User: The target is bacteriophage lambda head decoration protein D: MGLTGVKRTGTQGFQKVVFENVVDTLPGGLILDVKKADYPNGYVPEGTLVGRDPATGIGKVLTAVDGAIKPIGLTHRASEVSDGGNTFANGVVISGTARIKALPSVLQTIAADLAKALPRITLV

The starting nanobody, numbered sequentially rather than by an antibody scheme, is: QLQLVESGGGLVQAGGSLRLSCTASGSTDIMGWFRQGPGKEREFVAVIRGNGSKTYYVDSVKGRFTISRDNAKNTLYLQMNSLKSEDTAVYYCAALKPGQPEFAYWGKGTRVTVSS

Backbone model:
């Protein structure tokens, strides 16, 4: 069953299916350093660019590829943001195929640089 | 709440030029211009990083449009040269909260009509 890239349940009409194919993900996922106040709809979207802070091991949402924290991949599913707990990205796609038009809007604007930074992900 | 107000839209002949402005109520990092033509989805036009060091353009406007910003005035600009009828759209100023993956702040838009 090719359920990879299936729409997230429980949220209507605001998320597009990002992944056409998922080949590989980061084992164990990633804890994300995000705040509920910054995500008023309660979720870090599917296809969000993330990296790991080398000093703490904590995941960061990235809006550029050329910062101090190197990109690892794109979040596989939307991640529910917790009020007082950890936000967990259960999967981070490091290899596969993603649809540019379905990515979070900042990533669509830097698609050429994103492709260079994530060479195992094909952007279509 | 960051507020964005566009200005500079209007009717212009094909081949002409127009300059859009967007004043923000406070400082922000990544800003950009999006546009929506009649019956079409909103599309990315241009973005610029907060320090102005990096700009990105959709291919259809590259070489014709120039995005710039004046951080002392919290103002974003779009210089549009060699305008074509396909550039007819409502142009929206947009801004990103730091660390956010989606553009969260949007202006009401300014209409650009390019006549042949």
């Amino acid at each position: 069953m090719g359920l990879t890239g299936v729409k997230r349940t429980g949220t209507q009409g605001f998320q597009k299916v990002v992944f056409e194919n998922v080949v590989d993900t980061l084992p164990g996922g990633l804890i994300l350093d995000v705040k509920k106040a910054d995500y008023p709809n309660g979720y870090v979207p599917e296809g969000t660019l993330v990296g790991r802070d080398p000093a703490t091991g904590i995941g960061k949402v990235l809006t550029a590829v050329d910062g101090a924290i190197k990109p690892i991949g794109l979040t596989h599913r939307a991640s529910e943001v917790s009020d007082g707990g950890n936000t967990f990205a259960n999967g981070v796609v490091i290899s596969g195929t993603a649809r540019i038009k379905a990515l979070p809007s900042v990533l669509q604007t830097i698609a050429a640089d994103l492709a260079k930074a994530l060479p195992r992900i094909t952007l279509v | 709440q960051l507020q964005l107000v566009e200005s500079g839209g209007g009717l212009v002949q094909a081949g002409g030029s127009l300059r859009l402005s967007c004043t923000a109520s406070g400082s922000t990092d990544i800003m950009g211009w999006f546009r929506q033509g009649p019956g079409k989805e909103r599309e990315f036009v241009a973005v610029i990083r907060g320090n102005g060091s990096k700009t990105y353009y959709v291919d259809s406007v590259k070489g014709r449009f120039t995005i710039s910003r004046d951080n002392a005035k919290n103002t974003l600009y779009l210089q549009m040269n060699s305008l074509k009828s396909e550039d007819t759209a409502v142009y929206y100023c947009a801004a990103l909260k730091p660390g956010q993956p989606e553009f969260a702040y949007w202006g009401k838009g300014t209409r650009v009509t390019v006549s042949s």

Advisor: All structures and binding changes here come from a computational model judging predicted interfaces, not from measurements.

User: What does Gln100→Leu do to the nanobody?

Advisor: It is predicted to weaken binding. Leucine still rests against target Asp38 and Tyr39, but glutamine's hydrogen bond to the Asp38 backbone disappears, as does a backbone bond between binder Pro101 and target Ser105. Those losses probably account for the drop, and the starting sequence remains the working design.

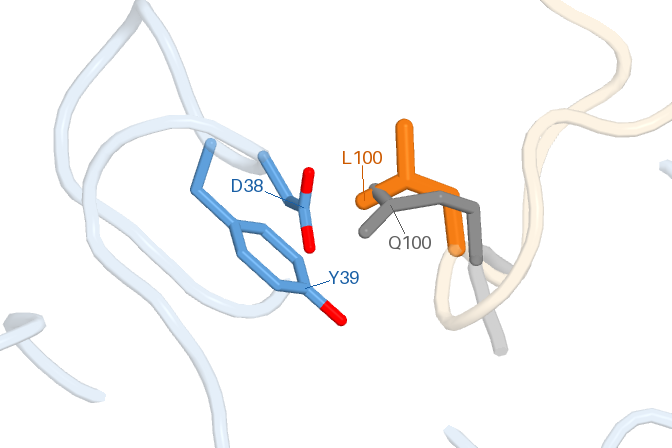
Gln100→Leu, with the old side chain gray, the new one orange, and target Asp38 and Tyr39 blue. In every panel, a dashed line is a polar contact in that particular model; the description keeps to bonds found in a majority of the models.

User: What about Leu96→Lys with Glu102→Asp?

Advisor: Computed binding goes down, so neither is kept. Lys96 retains leucine's contacts with target Thr63 and Val106, and Asp102 retains glutamate's hydrogen bonds to target Ser105, though binder Pro101 loses its backbone bond to that serine. A charge beside a nonpolar valine may be costly, but either edit could be responsible.

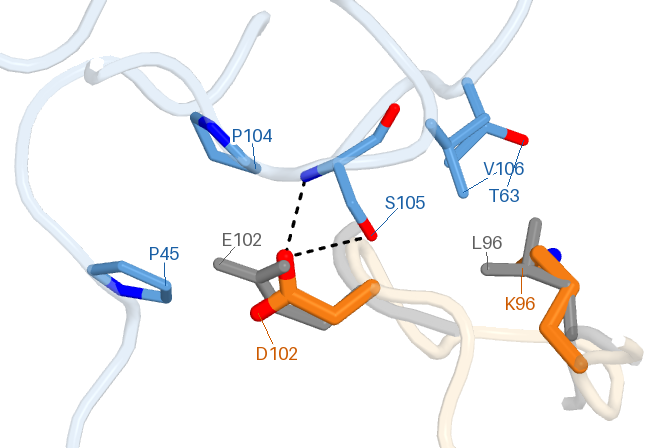
Leu96→Lys and Glu102→Asp, with target Pro45, Thr63, Pro104, Ser105 and Val106.

User: And Tyr56→Arg, Glu102→Ser and Phe103→Leu together?

Advisor: This mutant is predicted to bind much worse and is dropped. The original residues cover target Pro104, Ser105, Val106, Thr109, Ile110 and Asp113, a mostly helical stretch. Replacing both aromatic rings and the glutamate may remove too much support, but the mutant cannot be placed reliably, so its contacts are unknown.

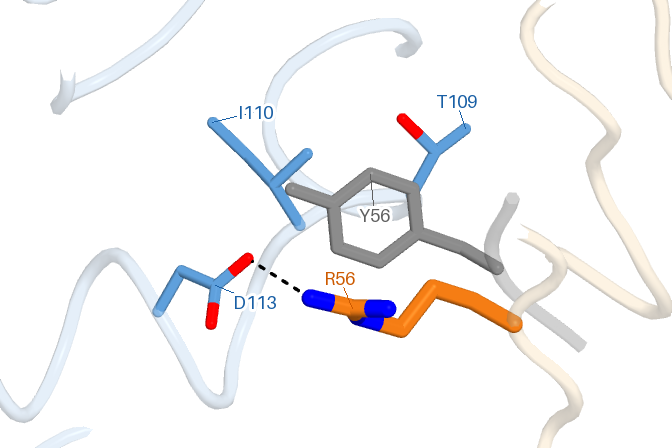
Tyr56→Arg, with target Thr109, Ile110 and Asp113.

User: How does Val47→Gln with Gln100→Lys fare?

Advisor: The pair is predicted to weaken binding and is set aside. Gln47 adds a hydrogen bond to valine's contact with target Thr109, and Lys100 keeps glutamine's contacts with target Asp38 and Tyr39. However, binder Pro101 loses contact with target Pro45 and Thr48, which may outweigh the new bond.

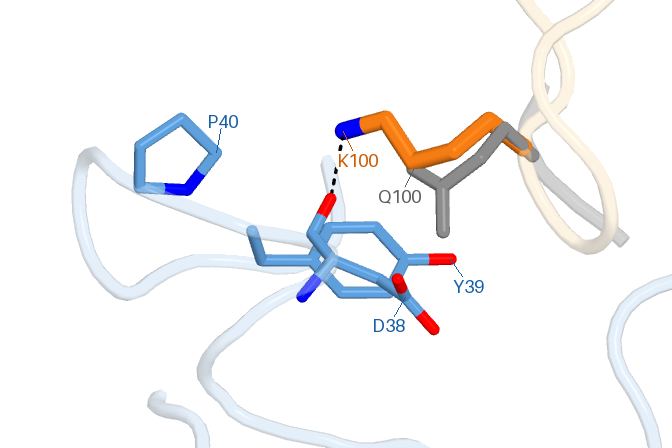
Gln100→Lys, with target Asp38, Tyr39 and Pro40.

User: What does Tyr56→Arg do alone?

Advisor: Computed binding falls. Tyrosine lies against target Thr109, Ile110 and Asp113 and hydrogen-bonds to the aspartate, whereas arginine offers only a salt bridge to it. Nearby, binder Lys54 replaces Arg49 as the partner of target Asp66. A charge pair seems a poor substitute for the ring's packing, so Tyr56 stays.

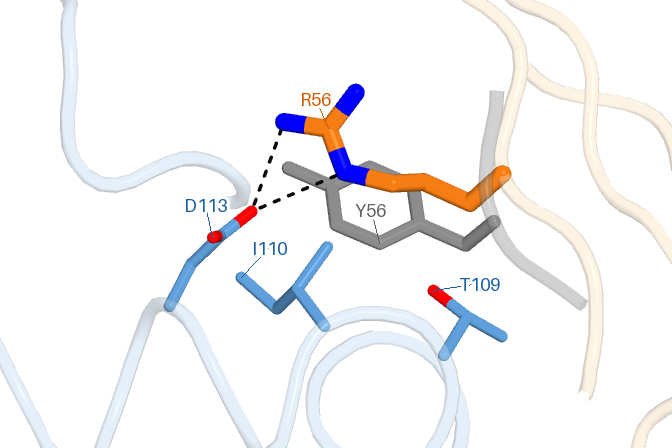
Tyr56→Arg beside target Thr109, Ile110 and Asp113.

User: And Asp29→Glu with Leu96→Tyr?

Advisor: This mutant is predicted to bind better and becomes the working design. Tyr96 touches target Thr63 and Val106 as leucine does, and neither residue at binder position 29 holds a steady contact. Elsewhere, binder Arg49 and Gly99 gain hydrogen bonds to target Thr63 and Tyr39, while the salt bridges rearrange. Neither edit can be credited alone.

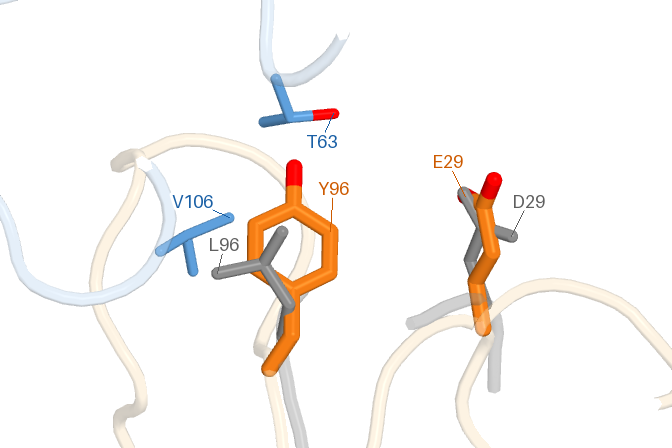
Leu96→Tyr and Asp29→Glu, with target Thr63 and Val106.

User: What happens with Pro101→Val?

Advisor: Computed binding is essentially unchanged, so proline stays. Valine trades contact with target Thr48 for Pro45, keeping the backbone bond to Val106 but losing the one to Ser105. Binder Glu43 gains a salt bridge to target Lys101 as other contacts slip, so gains and losses may cancel.

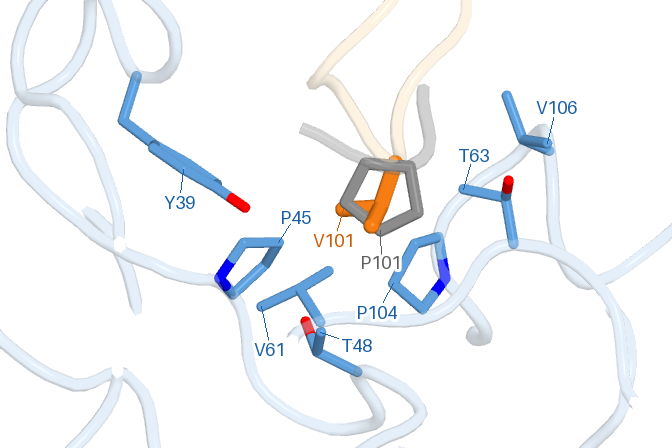
Pro101→Val amid target residues including Pro45, Thr48, Pro104 and Val106.

User: And Pro101→Leu?

Advisor: Computed binding goes down sharply, and the edit is discarded. Leucine retains proline's contacts with target Thr48 and Pro104 and its backbone bonds to Ser105 and Val106, and also reaches Pro45 and Val61. The contacts don't explain the loss, though leucine's shape may fit awkwardly.

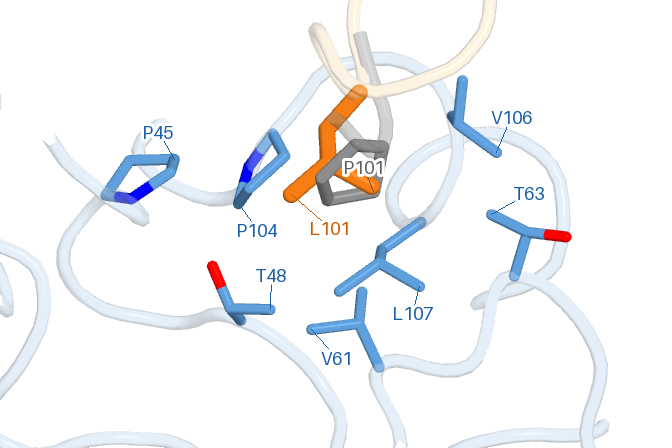
Pro101→Leu amid target residues including Pro45, Thr48, Val61 and Pro104.

User: What about Arg49→Tyr, Tyr96→Leu and Ala104→Ile?

Advisor: The mutant is predicted to bind about as well, leaving the working design unchanged. Tyr49 keeps arginine's bond to the target Thr63 backbone and adds contact with Ala64, while Ile104 reaches target Pro40, which alanine does not. Leu96 lacks tyrosine's contact with Thr63. A neutral result like this can hide opposing effects.

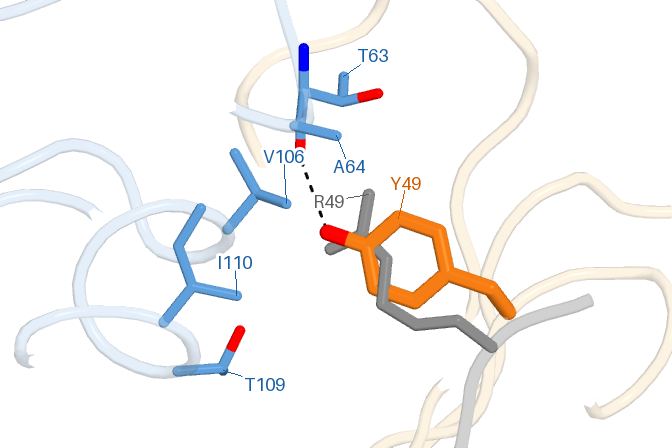
Arg49→Tyr, with target Thr63, Ala64, Val106, Thr109 and Ile110.

User: How do Pro101→Phe and Glu102→Trp fare?

Advisor: They are predicted to weaken binding greatly and are not kept. The original pair sits against target Pro104 and hydrogen-bonds with Ser105 and Val106. Two bulky rings may crowd that site, but there is no trustworthy modelled arrangement to confirm it.

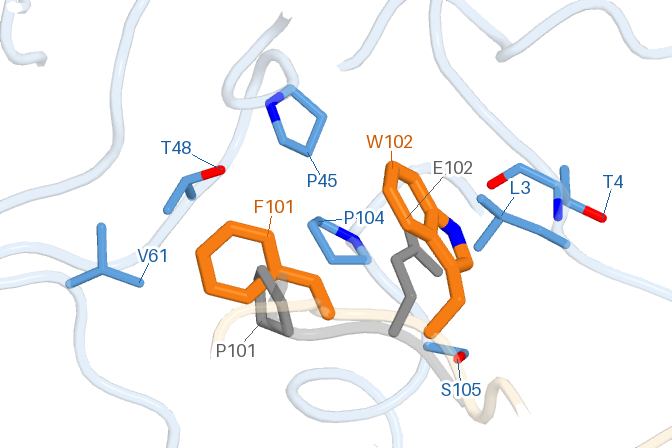
Pro101→Phe and Glu102→Trp, with target residues including Pro45, Thr48, Pro104 and Ser105.

User: What does Tyr96→Asn do?

Advisor: Computed binding goes up, and Asn96 joins the working design. It keeps contact with target Val106 but gives up Thr63, which now hydrogen-bonds to binder Glu29. Binder Lys54 and Tyr56 also gain contacts with target Asp113. The small polar side chain may let its neighbors settle more favorably.

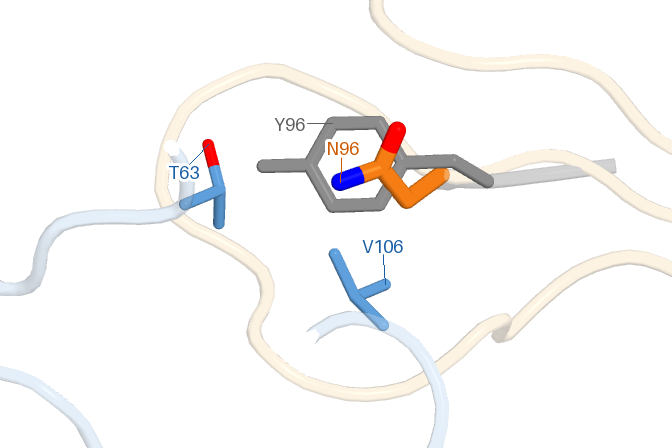
Tyr96→Asn, with target Thr63 and Val106.

User: And Arg49→Phe with Lys54→Ser?

Advisor: This mutant is predicted to bind worse and is dropped. Arginine only grazes target Thr63 and Ala64, whereas phenylalanine settles against Ala64 and Ile110. Serine, however, cannot replace lysine's salt bridges to target Asp66 and Asp113. Losing that positive charge is a plausible cause, though it isn't tested alone.

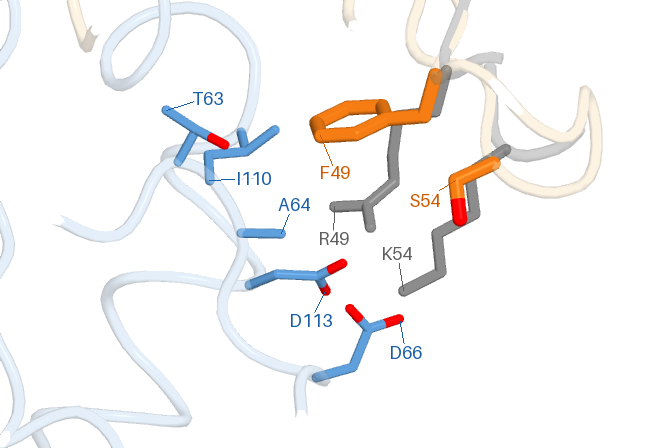
Arg49→Phe and Lys54→Ser, with target Thr63, Ala64, Asp66, Ile110 and Asp113.

User: What about Arg49→Tyr by itself?

Advisor: It is predicted to strengthen binding and is carried forward. In place of arginine's glancing contacts, tyrosine lies against target Ala64 and hydrogen-bonds to the Thr63 backbone. A ring with a polar tip appears to suit this spot, even though binder Lys54 loses its salt bridge to target Asp113.

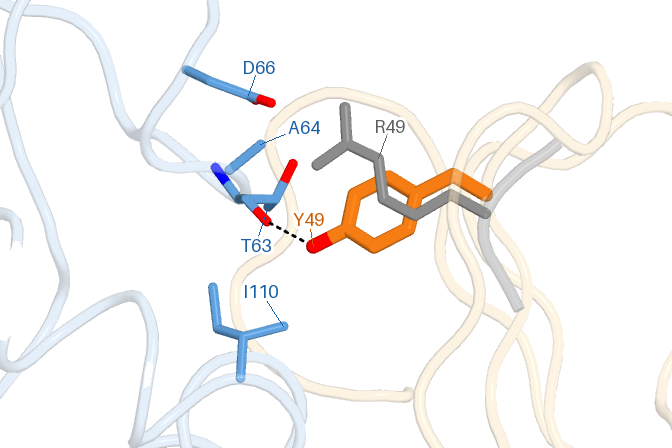
Arg49→Tyr, with target Thr63, Ala64, Asp66 and Ile110.

User: What comes of Asn51→Gly, Pro101→Ile and Ala104→Val?

Advisor: Computed binding rises, and all three enter the working design. Ile101 keeps proline's contacts with target Pro45, Thr48, Val61 and Pro104, adds Thr63 and Leu107, and bonds through its backbone to Tyr39. Val104 newly touches target Pro40, while binder position 51 has no steady contact before or after. Fuller nonpolar packing probably helps, but the edits share the credit.

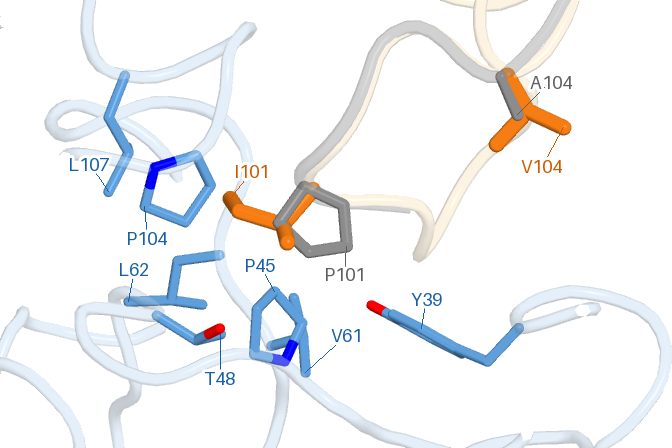
Pro101→Ile and Ala104→Val, with target residues including Tyr39, Pro45, Val61 and Leu107.

User: And Gly99→Ile?

Advisor: Computed binding stays about level, so glycine remains. Isoleucine preserves the backbone bond to target Tyr39 and adds contact with Val34 and Asp38, but binder Gln100 stops resting against Asp38. The extra surface seems to bring no net benefit.

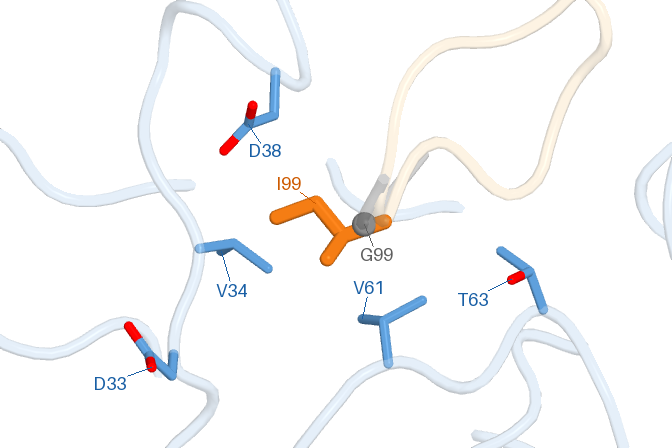
Gly99→Ile, with target Asp33, Val34, Asp38, Val61 and Thr63.

User: What about Tyr49→Arg, Gly51→Asn and Ile101→Pro?

Advisor: These reversions are predicted to weaken binding and are not adopted. Arg49 loses tyrosine's bond to target Thr63 and its packing against Ala64 and Ile110. Pro101 lacks isoleucine's reach to target Val61, Thr63 and Leu107. Binder Val104 is still present, so it apparently cannot sustain the recent gains alone.

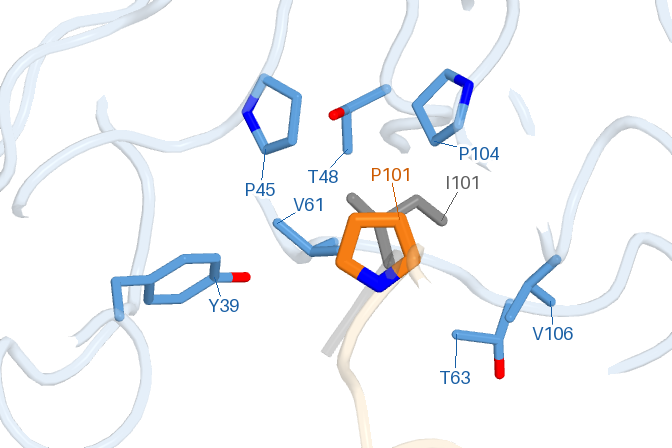
Ile101→Pro amid target residues including Pro45, Thr48, Val61 and Thr63.

User: How does Asn96→Leu fare?

Advisor: It is predicted to bind far worse, so Asn96 stays. Leucine presses against target Val106, which asparagine now only brushes. Meanwhile, binder Glu29 and Ile30 lose their packing against target Thr63 and Val106, and binder Ile101 loses its bond to target Tyr39. Leucine may gain its contact at its neighbors' expense.

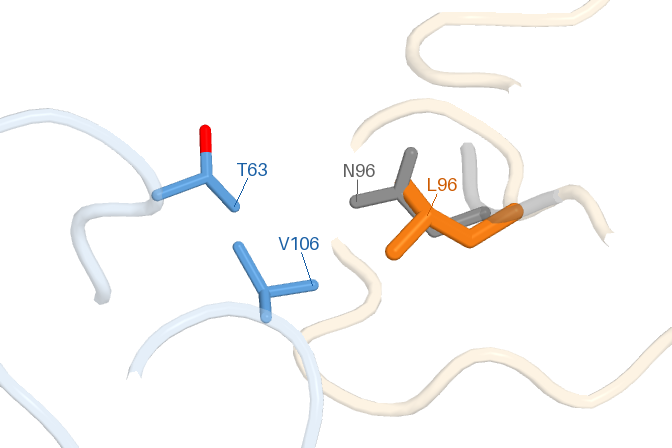
Asn96→Leu, with target Thr63 and Val106.

User: And Ile101→Gln?

Advisor: Computed binding goes down, and isoleucine is retained. Glutamine hydrogen-bonds to the backbones of target Leu49 and Leu62 but loses contact with Tyr39, Pro45 and Thr63. The new bonds may not repay the cost of burying a polar amide in a largely nonpolar pocket.

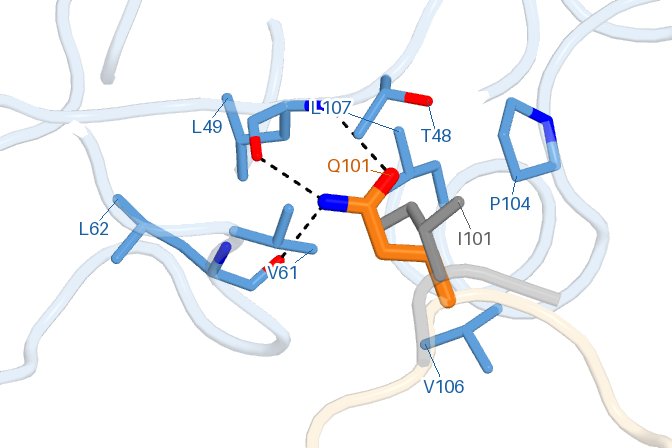
Ile101→Gln amid target residues including Thr48, Leu49, Val61 and Leu62.

User: Which design is best overall?

Advisor: The working design, carrying Asp29→Glu, Arg49→Tyr, Asn51→Gly, Leu96→Asn, Pro101→Ile and Ala104→Val, is predicted to bind far better than the start, with a confidently modelled interface. Its sequence is: QLQLVESGGGLVQAGGSLRLSCTASGSTEIMGWFRQGPGKEREFVAVIYGGGSKTYYVDSVKGRFTISRDNAKNTLYLQMNSLKSEDTAVYYCAANKPGQIEFVYWGKGTRVTVSS

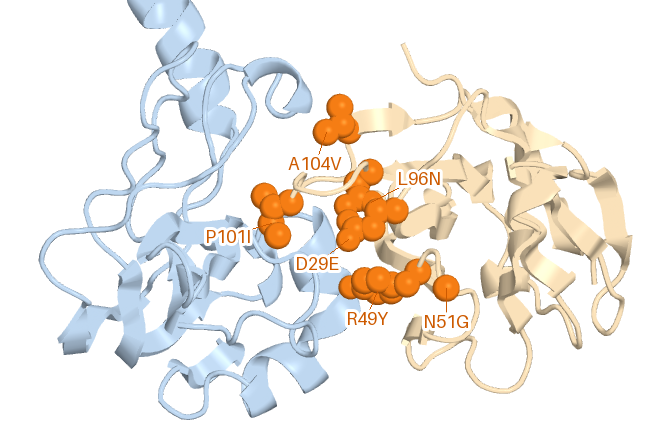
The final complex, with the target pale blue, the binder pale orange and side chains that differ from the start as orange spheres.

User: What does this target want from a binder?

Advisor: The predictions favor a binder loop that places Ile101 in the pocket lined by target Pro45, Thr48, Val61, Pro104 and Leu107, with binder Glu102 and Phe103 holding target Ser105 and Val106. Beside it, they favor Gln100 hydrogen-bonding to the target Asp38 backbone and a small polar asparagine at binder position 96. Tyrosines suit binder positions 49 and 56, where they combine packing with hydrogen bonds to target Thr63 and Asp113, and binder Lys54 probably helps by pairing with target Asp66.

The predictions disfavor leucine at binder positions 96, 100 and 101, glutamine at 101, arginine at 56, and large aromatic rings at 101 and 102 together. Side-chain shape and room for neighbors appear to matter more than simply adding contacts.